The target was the transcription regulator AsnC/Lrp ligand binding domain-containing protein from Planctomycetota.

Target sequence, possibly a single domain: MAVKAYILVDITTGVKTQEILDKLNSIAGVKTAEAVSGPHDIVVVVETADLKSLGNLVLSRVRTITGVTKTITCCCVQ

Starting nanobody (VHH), numbered sequentially along the chain: QVQLQESGGGLVQPGGSLRLSCIASGRTSSIFSMGWFRQVPGKERTFVSGIMWSLGIPYYVNSVKGRFTISRDRAKNTVYLQMNSLKPEDTAVYYCAADDNEDGELYWGQGTQVTVSS

Predicted starting complex, target first:
Amino acid sequence: MAVKAYILVDITTGVKTQEILDKLNSIAGVKTAEAVSGPHDIVVVVETADLKSLGNLVLSRVRTITGVTKTITCCCVQ
Amino acid sequence: QVQLQESGGGLVQPGGSLRLSCIASGRTSSIFSMGWFRQVPGKERTFVSGIMWSLGIPYYVNSVKGRFTISRDRAKNTVYLQMNSLKPEDTAVYYCAADDNEDGELYWGQGTQVTVSS
Repeated sequence: MAVKAYILVDITTGVKTQEILDKLNSIAGVKTAEAVSGPHDIVVVVETADLKSLGNLVLSRVRTITGVTKTITCCCVQ
Repeated sequence: QVQLQESGGGLVQPGGSLRLSCIASGRTSSIFSMGWFRQVPGKERTFVSGIMWSLGIPYYVNSVKGRFTISRDRAKNTVYLQMNSLKPEDTAVYYCAADDNEDGELYWGQGTQVTVSS
């Protein structure tokens, strides 16, 4: 069952946002990563084959990017 | 504000087994995943295994698949890492991590040493 989620991402001050966006967009399963205004810095749209792939993507790939300080994963339920 | 406490590390011979435990306390209701990272002195902390907290779905780095098993007990707020067929390359400090989906923080334990040597 394919999984779609939105990952809300905060980044540290003083980093080049485009470098983080490029890294995010290179991750398999990331459809888009875009800088946004509002309470978070980047919104990432992901589609993965299953929930374990989503968990792995967040913990091993997104949270390990230098400059990423917080993530909140919002799984689509419909 | 999640506190994590690891235990179960130690010295073991190649081919041996260890079981790590990590107890979470504090506000645990919004944990998305828990997992294990490891760090060798002078190198960056690297991902080992994680588990989707509510559904118990595990995932692993390729180098430990088939040898390590992550599991969790929601009633005890505890995650386990059963490490079998241990190799000298598995020697590291193992850190428990909790991915909190309410505040967005990644919480860490203080680490437990695993040493695999003949």

All structures and outcomes here were computed, and none was measured in an experiment.

## Round 1: P58->K/G104->A

Binder P58 in CDR2 only grazed target K52, while the backbone of G104 in CDR3 hydrogen-bonded to target R63 and T71. The binder with both replacements was a much weaker predicted hit than the baseline, the starting design. No reliable pose emerged, and the effects of the two changes could not be separated.

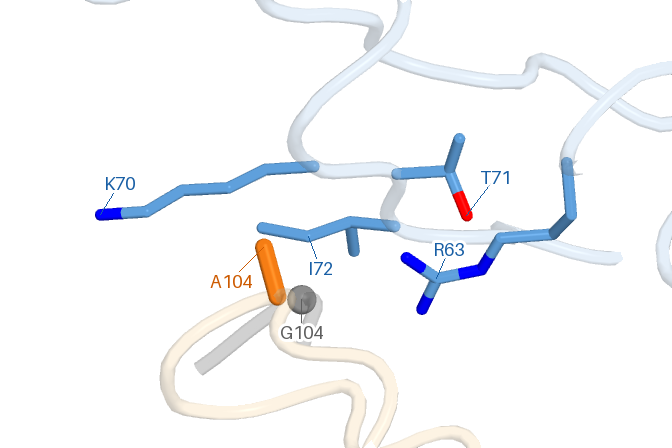
G104->A near target R63, K70, T71 and I72, with the old side chain gray, the new one orange and target residues blue. Throughout, dashed lines are the polar contacts of just the one model drawn; the text counts only contacts that most of the models share.

## Round 2: D99->S/G104->D

Binder D99 in CDR3 formed a salt bridge with target R63, which also hydrogen-bonded to the binder's G104 backbone. Computationally, this pair bound far less favorably than the baseline. Its placement was uncertain. Serine cannot form a salt bridge, and aspartate may have crowded the glycine site.

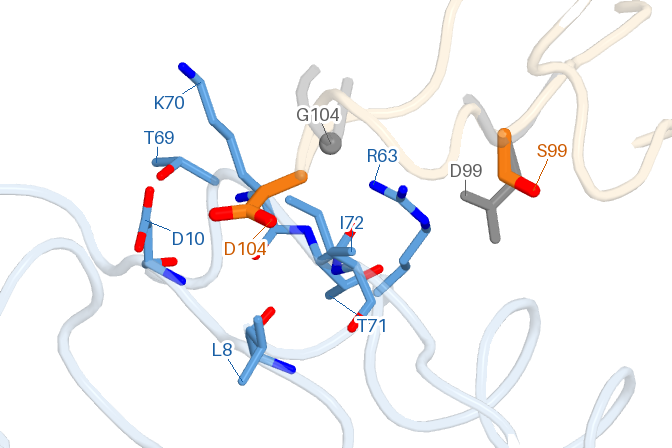
D99->S/G104->D laid onto the earlier pose, near target R63, K70 and T71.

## Round 3: Y59->I

Binder Y59 in CDR2 lay against target helix residues K52, G55, N56 and L59, and hydrogen-bonded to the G55 backbone. The predicted verdict was a severely impaired binder relative to the baseline. No dependable pose was found. Short, branched isoleucine probably could not cover the helix as a flat ring did.

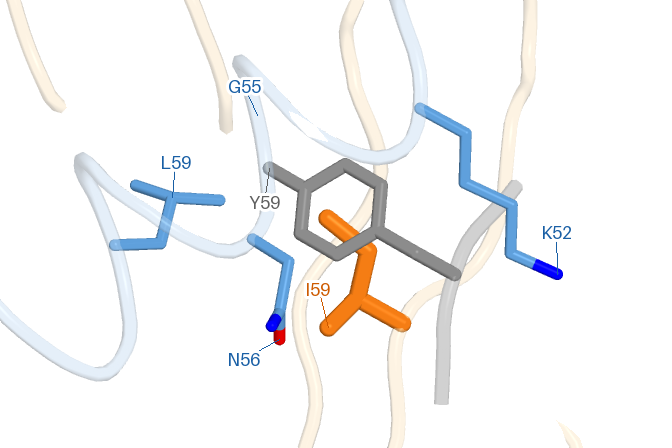
Y59->I beside target K52, G55, N56 and L59.

## Round 4: N101->H

Binder N101 in CDR3 touched target strand residues I72 and T73 and hydrogen-bonded to the T73 backbone. The histidine variant was a far weaker predicted hit than the baseline. It could not be placed confidently. Histidine can hydrogen-bond too, but its bulkier ring may have fitted the strand poorly.

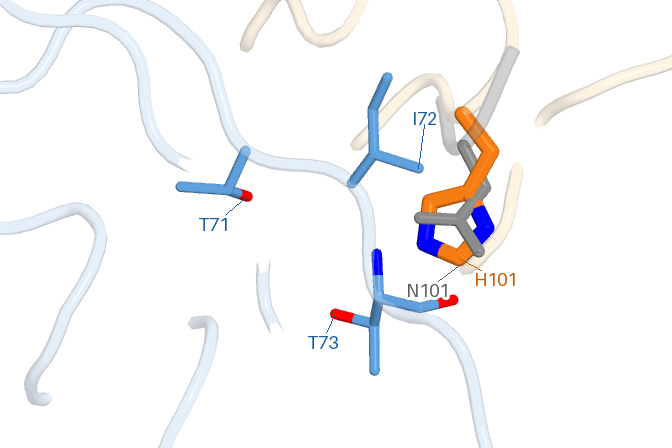
N101->H beside target T71, I72 and T73.

## Round 5: I57->D/D99->R

Binder I57 in CDR2 rested on target L51 and K52, and D99 paired with target R63. In the computation, the double variant bound much less favorably than the baseline. The pose was unresolved. Either the lost hydrophobic contact or a positive charge facing R63 could have been responsible.

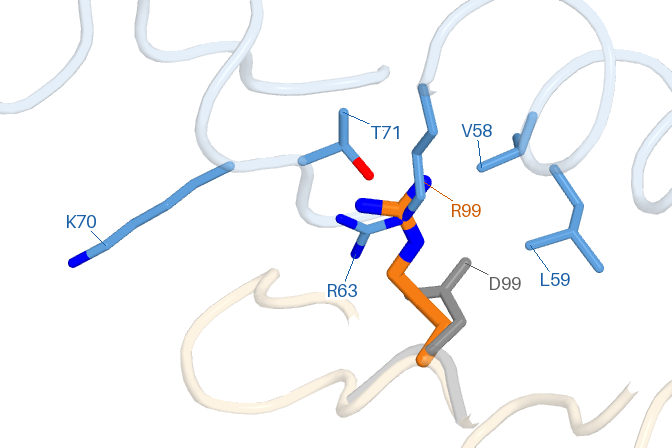
D99->R laid onto the earlier pose, near target V58, L59, R63, K70 and T71.

## Round 6: D99->A

This round replaced only binder D99, the salt-bridge partner of target R63. The prediction was a greatly impaired binder compared with the baseline. No trustworthy pose remained. Alanine removes the carboxylate without adding bulk, which suggested that the charge pair itself helped anchor CDR3.

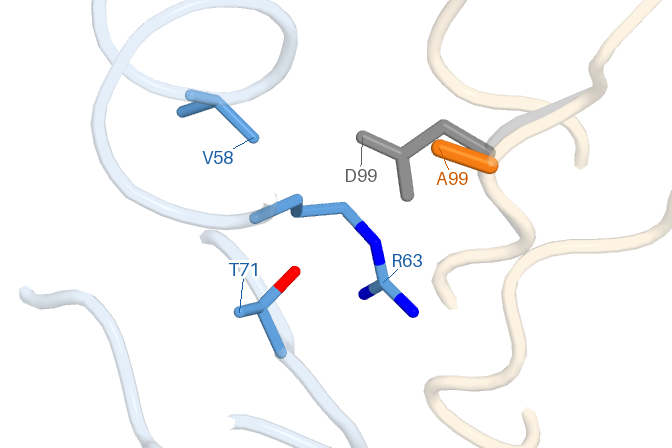
D99->A near target V58, R63 and T71.

## Round 7: Y59->F

Binder Y59 covered target K52, G55, N56 and L59, with a hydrogen bond to the G55 backbone. The phenylalanine variant was a stronger predicted hit than the baseline and took its place.

F59 kept the same neighbors without the hydrogen bond, and binder M52 gained contact with target L51 and G55. The ring apparently mattered more than the hydroxyl, whose removal may have let CDR2 settle closer to the helix.

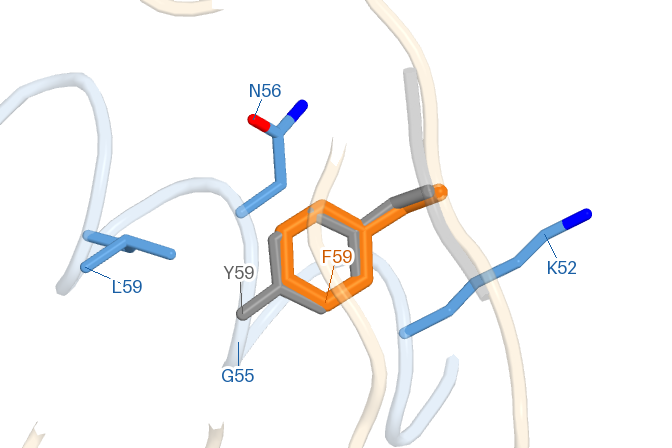
Y59->F beside target K52, G55, N56 and L59.

## Round 8: F32->Y/F59->Y

Binder F32 in CDR1 touched target L54, T73 and C75, and F59 lay along the target helix. Computationally, the binder carrying both tyrosines bound far less favorably than the baseline, which now included F59.

Y32 touched only target T73. Y59 regained its hydrogen bond, while binder M52 lost target G55. Undoing round 7 probably cost something, and a hydroxyl at 32 may also have suited the nonpolar patch poorly.

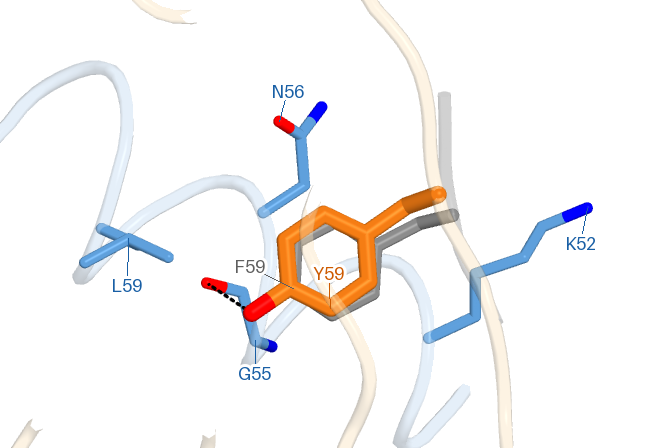
F59->Y beside target K52, G55, N56 and L59.

## Round 9: I57->M/N101->G

Binder I57 leaned on target K52, and N101 contacted target I72 and T73, bonding to the latter's backbone. The computed verdict was a badly impaired binder relative to the baseline. The pose was unreliable. Glycine has no side chain to reach the strand, a plausible cause, although methionine could also have contributed.

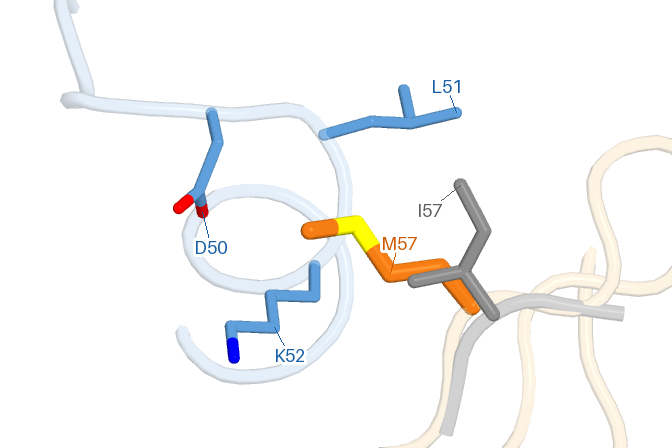
I57->M laid onto the earlier pose, near target D50, L51 and K52.

## Round 10: G104->A

Binder G104, whose backbone bonded to target R63 and T71, was replaced alone. The variant was a much weaker predicted hit than the baseline.

A104 kept both hydrogen bonds and added contact with target K70, T71 and I72, so lost contacts were not the explanation. The methyl group may have crowded the strand or strained a backbone shape that glycine adopts easily. That would also fit rounds 1 and 2.

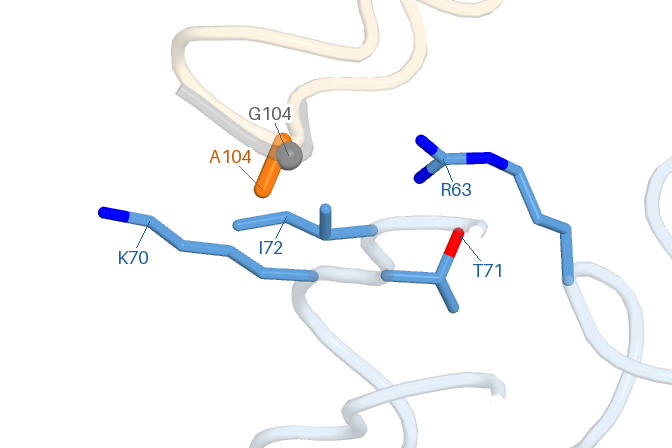
G104->A beside target R63, K70, T71 and I72.

## Round 11: P58->W

Binder P58 had only marginal contact with target K52. As modelled, the tryptophan variant bound far less favorably than the baseline. W58 was just as marginal, so the contacts did not explain the result. Proline's rigidity may have helped position the neighboring binder residues I57 and F59.

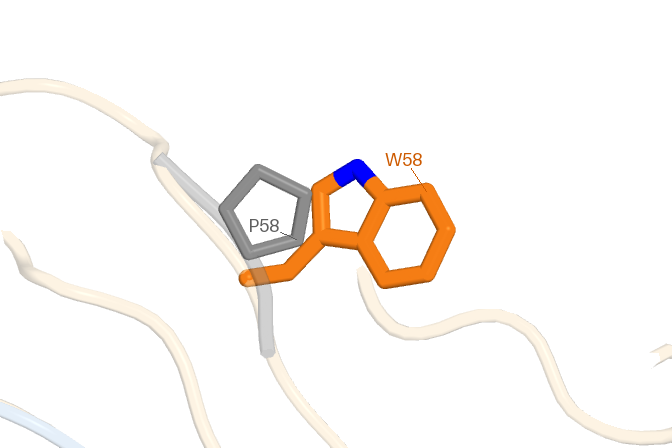
P58->W, with no target residue close enough to be drawn.

## Round 12: S33->T/E105->K

Binder S33 in CDR1 brushed target L59, and E105 in CDR3 formed a salt bridge with target K70. The predicted verdict was an improved binder, and both replacements entered the baseline.

K105 still touched K70, without a salt bridge. Binder T33 and F32 gained target G55, and contact with target K52 passed from binder F59 to M52. Threonine's extra methyl may have improved helix packing, but neither change was tested alone. The K70 salt bridge appeared dispensable.

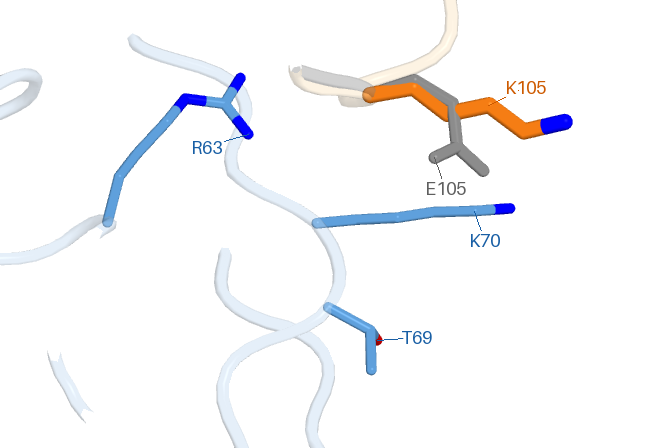
E105->K near target R63, T69 and K70.

## Round 13: D99->P/D103->R

Binder D99 paired with target R63, while D103 in CDR3 scarcely reached target K70. The binder with both replacements was a far weaker predicted hit than the updated baseline.

It adopted a different pose, with P99 against target A35 and V36 and R103 making no consistent contact. Losing the R63 anchor probably contributed, as round 6 suggested, and proline may have reshaped the loop.

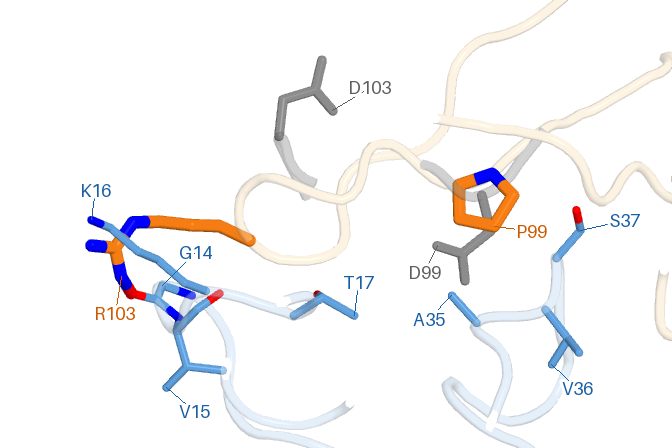
D99->P/D103->R, with the old binder laid onto the new pose, near target K16, T17, A35 and V36.

## Round 14: P58->A/N101->Q

Binder P58 skimmed target K52, and N101 touched target T73 and bonded to its backbone. Computationally, this variant bound less favorably than the baseline.

A58 remained peripheral, and Q101 kept the hydrogen bond while adding target I72. Binder F59 regained target K52, but F32, T33 and M52 lost target L54, G55 and K52, respectively. Either the longer amide or a looser CDR2 may have shifted the fit.

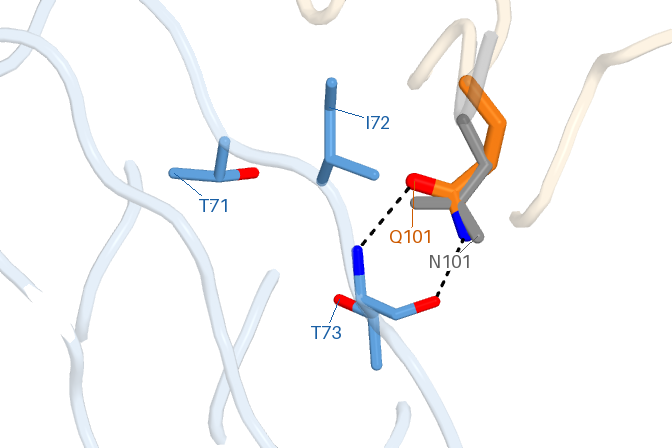
N101->Q beside target T71, I72 and T73.

## Round 15: F32->W/L55->R

Binder F32 contacted target L54, G55 and T73, whereas binder L55 in CDR2 hardly touched target L51. The computed verdict was an improved binder, which became the baseline.

W32 kept those contacts and added target V58, while R55 had no stable partner. Binder F59 regained target K52, T33 lost target G55, and D99 packed less against target R63 but kept its salt bridge. The larger ring plausibly filled the patch between helix and strand, though its effect was not separated from the arginine's.

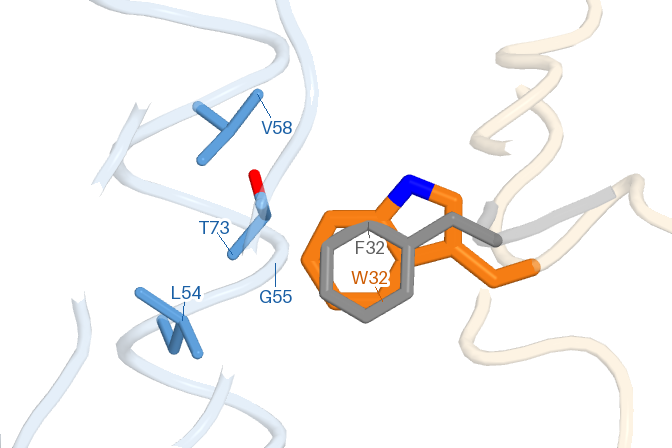
F32->W beside target L54, G55, V58 and T73.

## Round 16: D103->G/L106->F

Binder D103 lay at the fringe of target K70, and L106 in CDR3 rested against target R63. This pair gave a much weaker predicted hit than the baseline.

G103 stayed marginal, F106 touched target L59 as well as R63, and binder T33 regained target G55. The added contacts did not account for the decline. The ring may have crowded R63, or glycine may have loosened the loop.

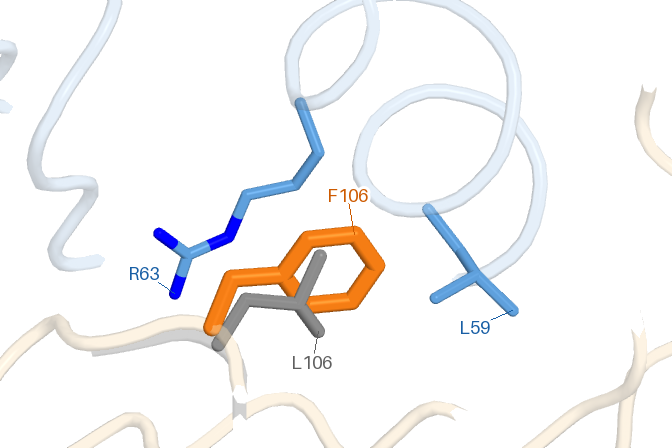
L106->F beside target L59 and R63.

## Round 17: F59->D

Binder F59 spanned target K52, G55, N56 and L59. In the computation, the aspartate variant bound far less favorably than the baseline. D59 reached only N56. A small, charged side chain probably left the helix surface uncovered, and together with round 3 this pointed to a need for a ring.

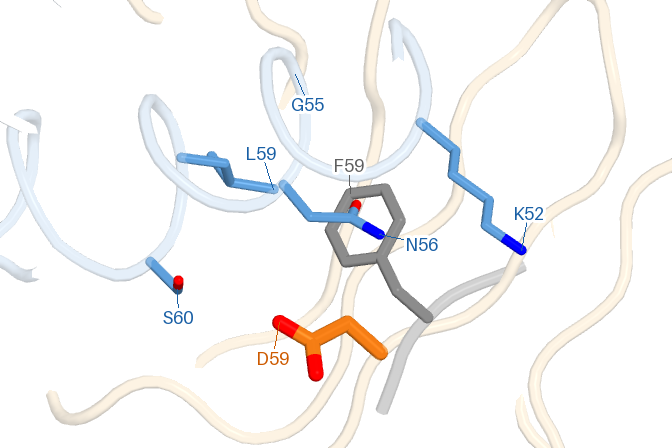
F59->D near target K52, G55, N56, L59 and S60.

## What the target wants from a binder

The best design came from round 15 and carried F32->W/S33->T/L55->R/Y59->F/E105->K. It was predicted to bind far better than the starting design, with a confidently modelled interface.

Final sequence: QVQLQESGGGLVQPGGSLRLSCIASGRTSSIWTMGWFRQVPGKERTFVSGIMWSRGIPFYVNSVKGRFTISRDRAKNTVYLQMNSLKPEDTAVYYCAADDNEDGKLYWGQGTQVTVSS

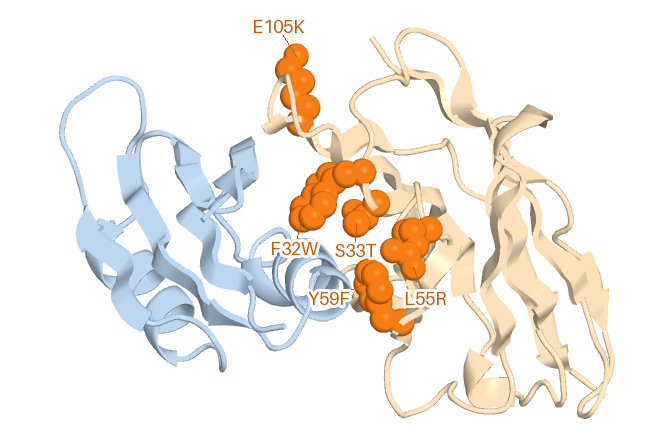
The final complex, with the target pale blue, the binder pale orange and side chains that differ from the start as orange spheres.

The predictions favored aromatic and hydrophobic cover for the target helix from L51 to S60. At binder position 59, phenylalanine beat tyrosine, while isoleucine and aspartate did poorly. The best design had tryptophan at 32, bridging the helix and target T73. Binder M52 and I57 covered the K52 end, and framework F37 and F47 met target L59, although only I57 of these was varied, and never alone.

At target R63 and the adjoining strand, the predictions favored a precise polar fit from CDR3: aspartate at 99 for the salt bridge, asparagine at 101 for the T73 backbone, and glycine at 104 for backbone bonds to R63 and T71. Every variant that changed one of these fared worse, as did those changing binder P58 or L106, the latter only in a pair.

The changes to avoid were removing the charge at 99, adding a side chain at 104 and losing the ring at 59. Extra contacts did not guarantee a better prediction, and improved designs gave up both the tyrosine's hydrogen bond and the salt bridge to target K70.